# Exploring side-chain swaps in a minibinder

The target is a protein from Pentapetalae annotated as microbial collagenase.

Target sequence: MGSQTTFCDMLSCSSSSLCFVVLKTSSPKTKTTLRPSSSNFAFQTPPPLQVKPTNTHSLKPTYPYFLRRFSRTKTRATLDEKEQSATPLLEQDEQQQQQPSREVEESVELLKKAAKSRRVAAEEILSAFSVIEKAKIDPSGFLDTLGGSKSPGRTWMLIFTAEKENKGGRYFPITAIQRFDATAKRIENGVYLGPIGCLTFEGRISWKKRILAFIFECIRIKIGPWNPLQISLGQKEDREPSTKDPFFIWFYVDEEIAVARGKSGGTAFWCRCHRVTI

Starting binder sequence: MSKEELFKLFEEIFEDFSKENGVNDEFKKLFKKAFKEFEKRFKDINPSEFFRILSLLLFLFFLFYQFFFFFS

Predicted starting complex, target first:
Amino acid sequence: MGSQTTFCDMLSCSSSSLCFVVLKTSSPKTKTTLRPSSSNFAFQTPPPLQVKPTNTHSLKPTYPYFLRRFSRTKTRATLDEKEQSATPLLEQDEQQQQQPSREVEESVELLKKAAKSRRVAAEEILSAFSVIEKAKIDPSGFLDTLGGSKSPGRTWMLIFTAEKENKGGRYFPITAIQRFDATAKRIENGVYLGPIGCLTFEGRISWKKRILAFIFECIRIKIGPWNPLQISLGQKEDREPSTKDPFFIWFYVDEEIAVARGKSGGTAFWCRCHRVTI
Amino acid sequence: MSKEELFKLFEEIFEDFSKENGVNDEFKKLFKKAFKEFEKRFKDINPSEFFRILSLLLFLFFLFYQFFFFFS
Repeated sequence: MGSQTTFCDMLSCSSSSLCFVVLKTSSPKTKTTLRPSSSNFAFQTPPPLQVKPTNTHSLKPTYPYFLRRFSRTKTRATLDEKEQSATPLLEQDEQQQQQPSREVEESVELLKKAAKSRRVAAEEILSAFSVIEKAKIDPSGFLDTLGGSKSPGRTWMLIFTAEKENKGGRYFPITAIQRFDATAKRIENGVYLGPIGCLTFEGRISWKKRILAFIFECIRIKIGPWNPLQISLGQKEDREPSTKDPFFIWFYVDEEIAVARGKSGGTAFWCRCHRVTI
Repeated sequence: MSKEELFKLFEEIFEDFSKENGVNDEFKKLFKKAFKEFEKRFKDINPSEFFRILSLLLFLFFLFYQFFFFFS
């Protein structure tokens, strides 16, 4: 039964105050019994409407070249000492050194699958985050891949967020999109509710190694049929964003997904997406 | 309820939310600035529409705060 309550669609939030706020504003009387003590987010948020499923025909698993590399290993001249004598530990190190470990490649592919299907279990995603974080993948090129080579840059949809220390997580229930512009050094963060409205914040970024920090400079609010409202947050002295400001620590970025930890300590991943049009 | 009463009610609700959730001062400033500009832009609409739009604005900010909290 799709029972409709105007504010029930907004009731599922991570904050009990938000639920109380919605009920408080929709009714003159105070309804304190509806506060959720540990309420979850809305599970059935409107689906992200702008995400075109990436057609992955050309992305089918490249089984052949993974396995072909494996089939050619193991030729150690002479040494086999026949067997083992000693410490064959070197071969274990060699695998790690030559290419991303198999665990990392499998973790990245699992995240790509999760972005498309949204049916990968949270525990598997959390495990993939741990593998990728430990791998310390070289961040050279992350900013260029995140932000592209031309304005207005590239856009990324948030797929899944984890709590600190990967203690739990969930698929993000609303359309939250970030745009990074590497050339102009800009960031735009937004939440989108389709034709109902959207809220975006835009500002400047800095990048050091794998840390992207940012300071917001304006807010844009779109509500229903009304013209957008844009609010300048004021130009203060132009200091560069630093770790005193909001920031991300990026652990992995490629053309399809990106993985980072926010200043709050939670890890999340994004999928490349088209720009949202209103 | 008048639009002025509604505006004060929403400010109070936001303040209560901020206290319960430890909302940082930077986000409070962003919200208050936006709320002020919202009041100016929509001062000529009727109270019923004002209530709906104000509720949506507050809801968008709470959603954005969940997103913003992740990296702040």

All structures and binding outcomes here are computed predictions; none has been measured.

## 1. E20K/F42H

Binder E20 has no stable target partner, while F42, on the second helix, rests against target W226. The variant is predicted to bind worse and is dropped. H42 still meets W226, but the smaller, more polar ring may suit tryptophan less well. Binder I13 also loses target V21.

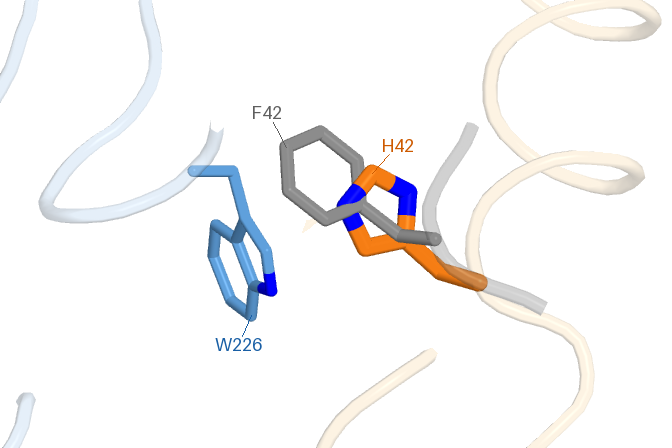
F42H beside target W226, with the old side chain gray, the new one orange and the target blue. Dashes in these pictures mark polar contacts in a single prediction; the description keeps to bonds found in a majority of the models.

## 2. L60D/F71Y

On the binder's third helix, L60 touches target L193, C198 and L199, and F71 touches target F214, P246 and F248. The predicted effect is strongly negative, so the starting design stays. No reliable binding arrangement emerges, possibly because burying aspartate's charge among nonpolar residues is costly.

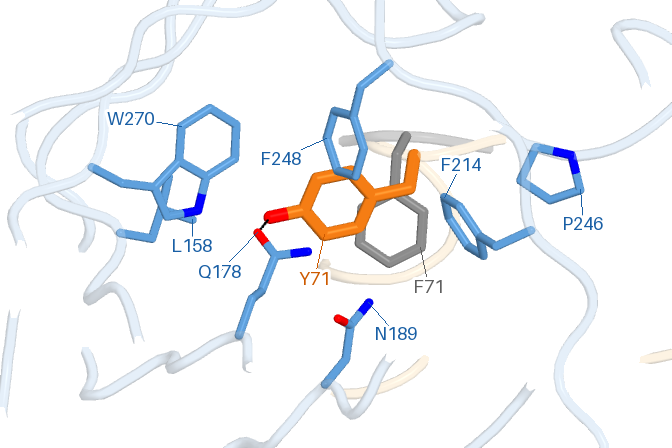
F71Y with target F214, P246 and F248.

## 3. L30R/F61R/F62M

Binder L30 lies against target F201, I219 and L233, and F61 against target L199 and F201; F62 has no regular partner. This step comes out far behind in the prediction. The binder cannot be placed confidently, plausibly because charged arginines replace side chains that covered a hydrophobic surface.

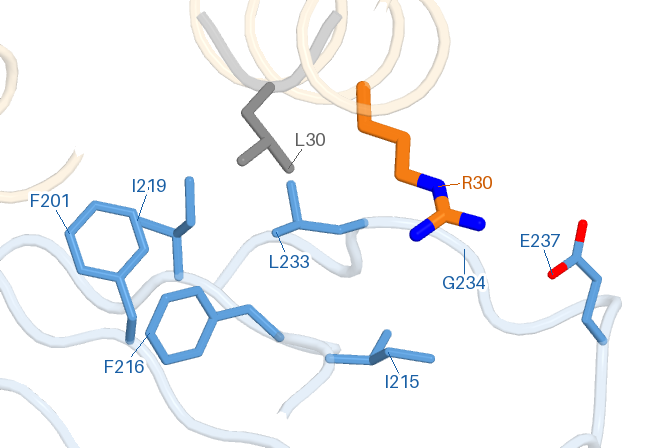
L30R with target F201, I219 and L233.

## 4. E37Y/F67L

Binder E37 contacts target I231, while F67 spans target strand residues including L158, A176 and V191. The pair is computed to be highly unfavorable. The modelled complex is too uncertain for contacts to explain the loss, and either swap could be responsible.

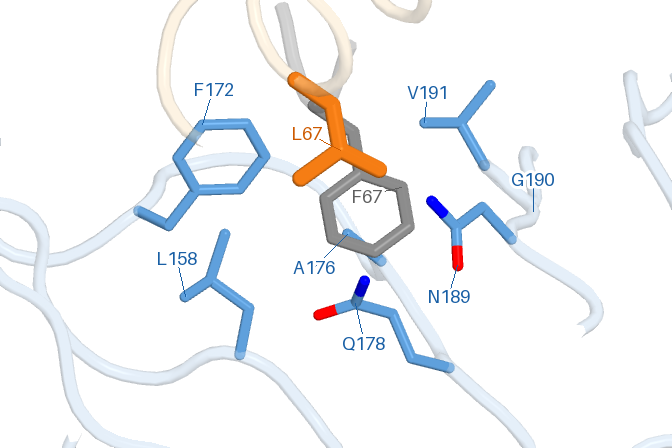
F67L with target L158, A176 and V191.

## 5. L60M/F64L/F70Y

Binder L60 and F64 share target L199, with F64 also reaching N189, V191 and F201; binder F70 lies by target F248 and W270. The result is far inferior by the score and has no dependable geometry. These swaps add no charge, so altered shape may be the problem.

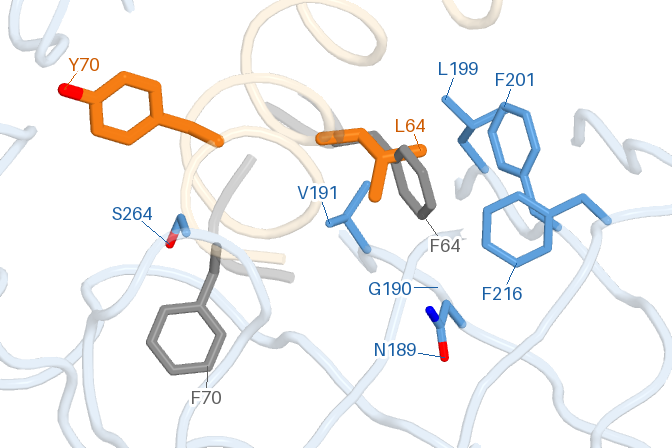
F70Y and F64L, overlaid on the earlier design's pose, with target V191, F201 and S264.

## 6. L60V/F70L

These swaps shrink binder L60, beside target L193 and L199, and F70, beside target F248 and W270. Predicted binding is much worse. The new contacts are uncertain, but shorter side chains could leave gaps at either site.

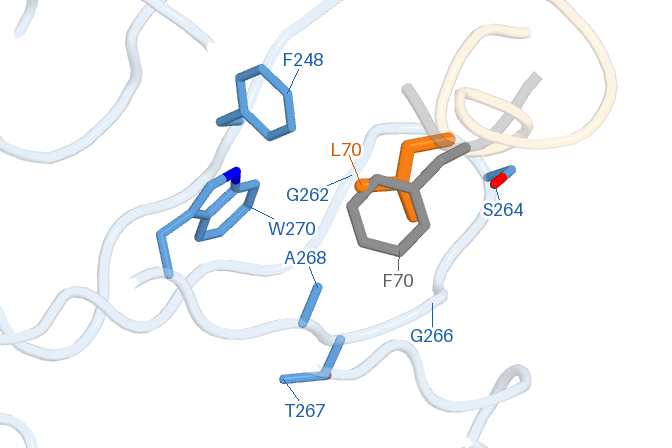
F70L with target F248, T267 and W270.

## 7. K33E/L60H

Binder K33 lies along target I231 and hydrogen-bonds to the S232 backbone; binder L60 occupies the patch around target C198. The variant falls far behind the starting design in the prediction, with no trustworthy placement. Polar histidine may fit that patch poorly, though the charge reversal could also contribute.

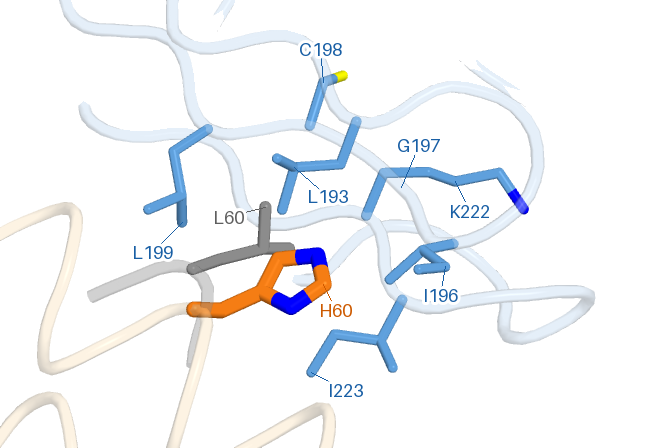
L60H with target L193, C198 and L199.

## 8. E49M/F67A

Binder E49 makes no lasting contact, and F67 covers the target strands around A176 and V191. This pair is predicted to bind better and becomes the best design so far. M49 reaches target W226, A67 meets target F172, and the binder shifts, bringing its F68 against target A176. Added nonpolar contact, room to resettle, or both may explain the gain.

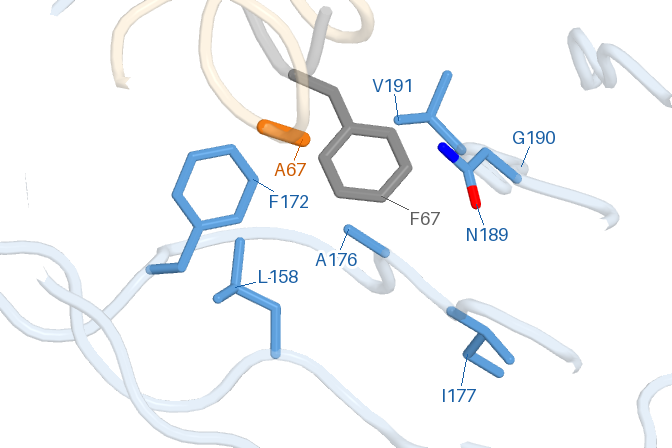
F67A with target F172, A176 and V191.

## 9. R52Y/L56F

Binder R52 grazes target D9, while L56 sits against target I196 and I223. The predicted effect is negative, and neither swap is kept. Y52 finds no steady partner. F56 adds target L193 and G197, but the binder moves and its K33 leaves target I231, suggesting that extra bulk disturbs the fit elsewhere.

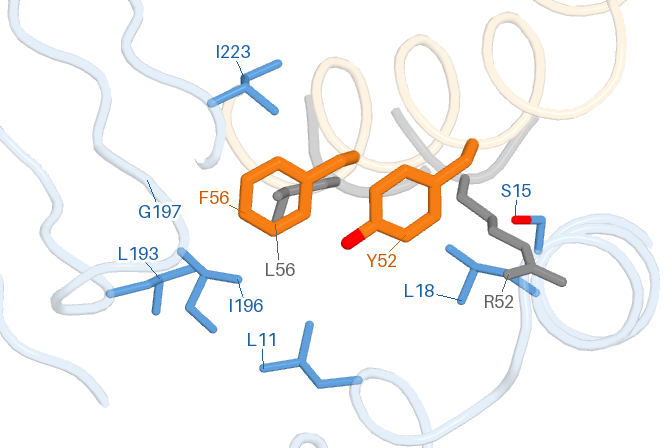
L56F and R52Y with target L193, I196 and I223.

## 10. F59L/F64Q

Binder F59 leans on target L193, and F64 covers target N189, V191, L199, F201 and F216. The variant is superior by the score and is carried forward. L59 only brushes L193. Q64 keeps much of the packing and hydrogen-bonds to the backbone of target N189 and L199. Its amide may satisfy polar groups that phenylalanine could only cover, although neither swap is tested alone.

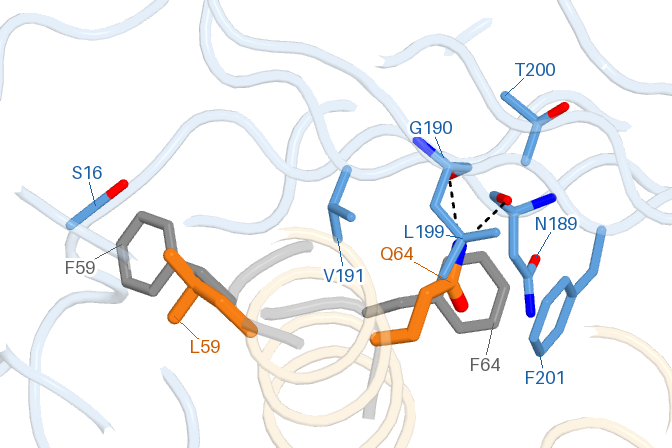
F64Q and F59L with target N189, V191 and L199.

## 11. L9Y/Q66E

Binder L9 has no consistent partner, whereas Q66 touches target F172 and hydrogen-bonds to R170. The step comes out ahead in the prediction, so both swaps stay. Y9 skims target K24, and E66 keeps F172 while forming a salt bridge with R170. Pairing opposite charges is a plausible source of the gain.

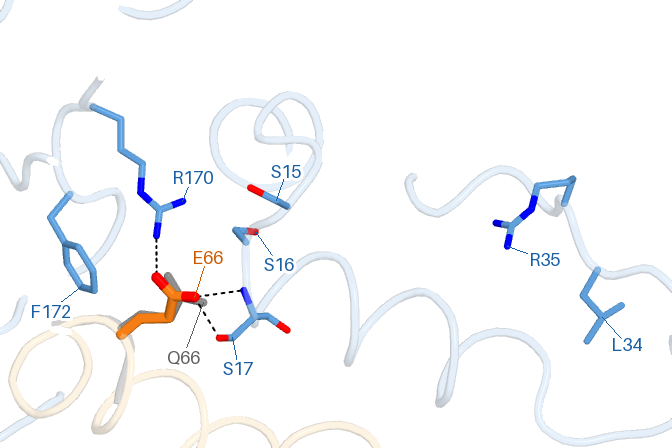
Q66E with target R170 and F172.

## 12. F17S/Q64W

Binder F17 lacks a steady contact, and Q64 bonds to the target backbone at N189 and L199. These swaps are computed to be unfavorable and are discarded. S17 scarcely reaches target V21. W64 packs more widely and retains the N189 bond but loses the one to L199, while binder F27 and F69 leave target F201. The larger ring may cost more than it adds.

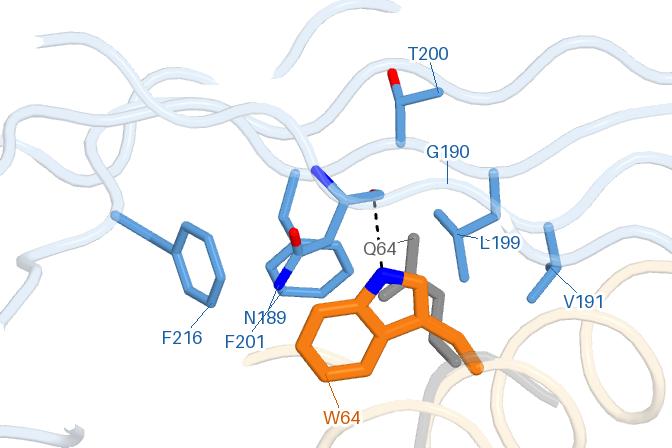
Q64W with target N189, L199 and F201.

## 13. L59I/Q64Y/E66I

Binder L59 now touches target L18, V21 and L193; Q64 bonds to the target backbone, and E66 pairs with target R170. The variant is inferior by the score to the best design so far. I59 loses its partners, while Y64 and I66 keep packing but give up the hydrogen bonds and salt bridge. Nonpolar contact alone seems a poor substitute here.

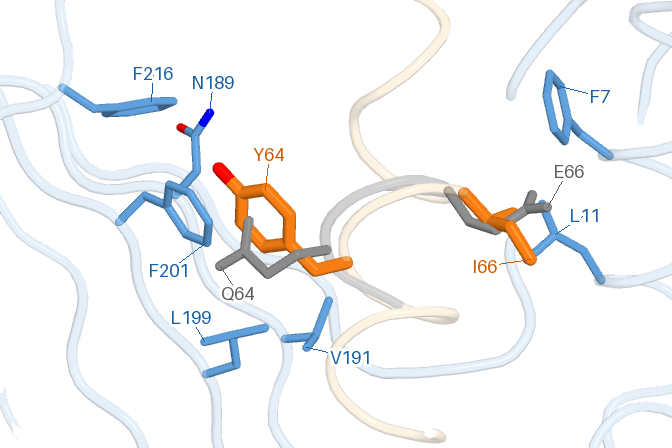
Q64Y and E66I with target N189, L199 and F201.

## 14. L60R/L63F

Binder L60 contacts target L193, C198 and L199, and L63 contacts target I174, V191 and L193. This variant is predicted to bind far worse and is set aside. R60 hydrogen-bonds to the backbone of target I196 and K222, and F63 moves toward target F172 and P173. Binder F38 and L56 lose some packing. The new bonds probably cannot repay that disruption and the burial of a charge.

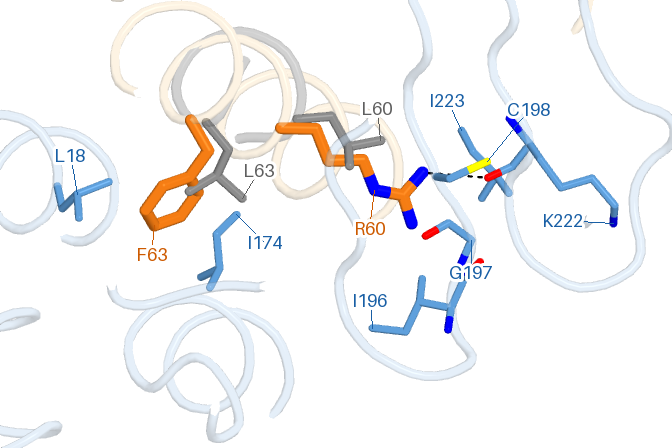
L60R and L63F with target I174, I196 and K222.

## 15. F17W/L30I

Binder F17, on the first helix, has no stable partner, and L30 meets target F201, I219 and L233. The predicted effect is positive, and both swaps are adopted. I30 keeps the same neighbors, while W17 makes only marginal contact with target R35. The contacts do not clearly explain the improvement.

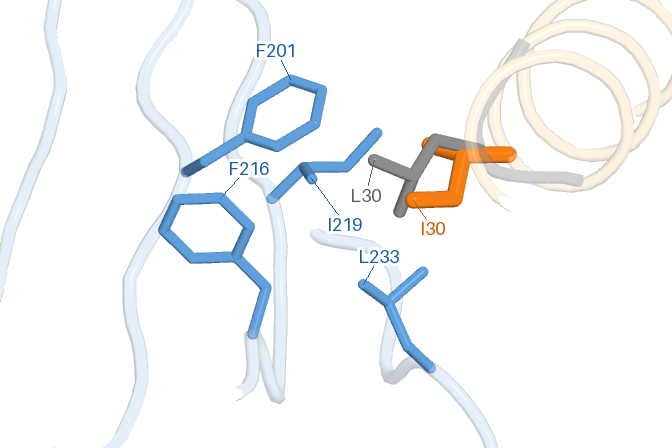
L30I with target F201, I219 and L233.

## 16. F62I/L63A/S72A

Binder F62 has no regular contact, L63 rests on target I174, V191 and L193, and terminal S72 lightly touches the region around target P246 and S264. Predicted binding is essentially unchanged, so the best design so far stands. A63 retains only V191, while I62 gains target S17, L18 and V21 and the first helix picks up contacts nearby. Gains and losses may cancel.

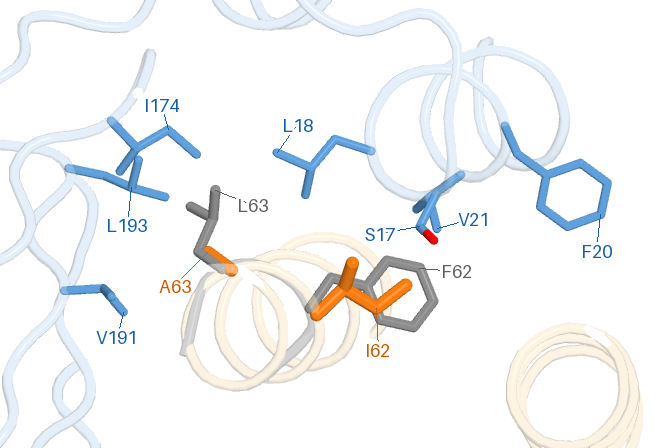
L63A and F62I with target L18, V21, I174 and V191.

## 17. F38M/F70K/F71I

Binder F38 touches target I221, I223 and L229. F70 and F71 make backbone hydrogen bonds to target S264, with F71 also engaging target T161, K263 and G266. The combination is computed to be favorable and is kept.

M38 retains I221 and I223, and K70 only grazes S264. I71 preserves its backbone bonds and nestles against target F248, G266 and T267, while binder S72 pairs with the backbone of target F247. A less bulky helix end may seat better, though no single swap can be credited.

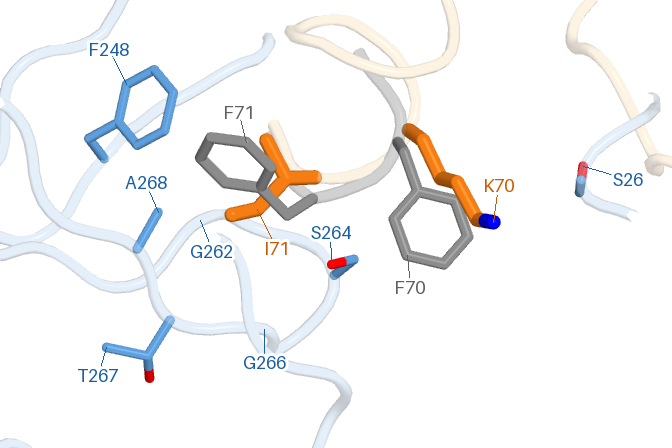
F71I and F70K with target F248, S264 and T267.

## The resulting design and what the predictions favor

The best design overall carries L9Y/F17W/L30I/F38M/E49M/F59L/F64Q/Q66E/F67A/F70K/F71I and is predicted to bind far better than the start, with a confidently modelled interface.

Final binder sequence: MSKEELFKYFEEIFEDWSKENGVNDEFKKIFKKAFKEMEKRFKDINPSMFFRILSLLLLLFFLQYEAFFKIS

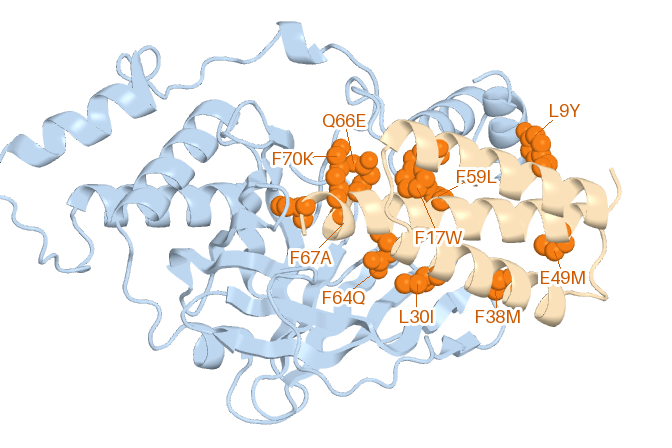
The whole final complex, with the target pale blue, the binder pale orange and side chains that differ from the start as orange spheres.

The predictions favor a hydrophobic binder face laid across the target's strands. On the third helix, L56, L57, L60, F61, L63, F68 and F69 cover the surface around target V191, L193, L199, F201 and I221. Binder I30 and M38 extend that face, while F42, M49 and I53 gather around target W226. Leucine is the safest choice at binder position 60: every variant replacing it fares far worse in the prediction, although each also carries other swaps.

Polar side chains are favored where they have a specific partner: glutamine at binder position 64 for the backbone of target N189 and L199, and glutamate at 66 for target R170. The favored binder also has a small alanine at 67, an isoleucine at 71 and a terminal backbone that bonds to target F247, K263 and S264.

The predictions argue against charges at binder positions 30, 60 and 61, and against aromatic rings in place of L56 or Q64. Because all swaps come in combinations, these single-position preferences remain inferences.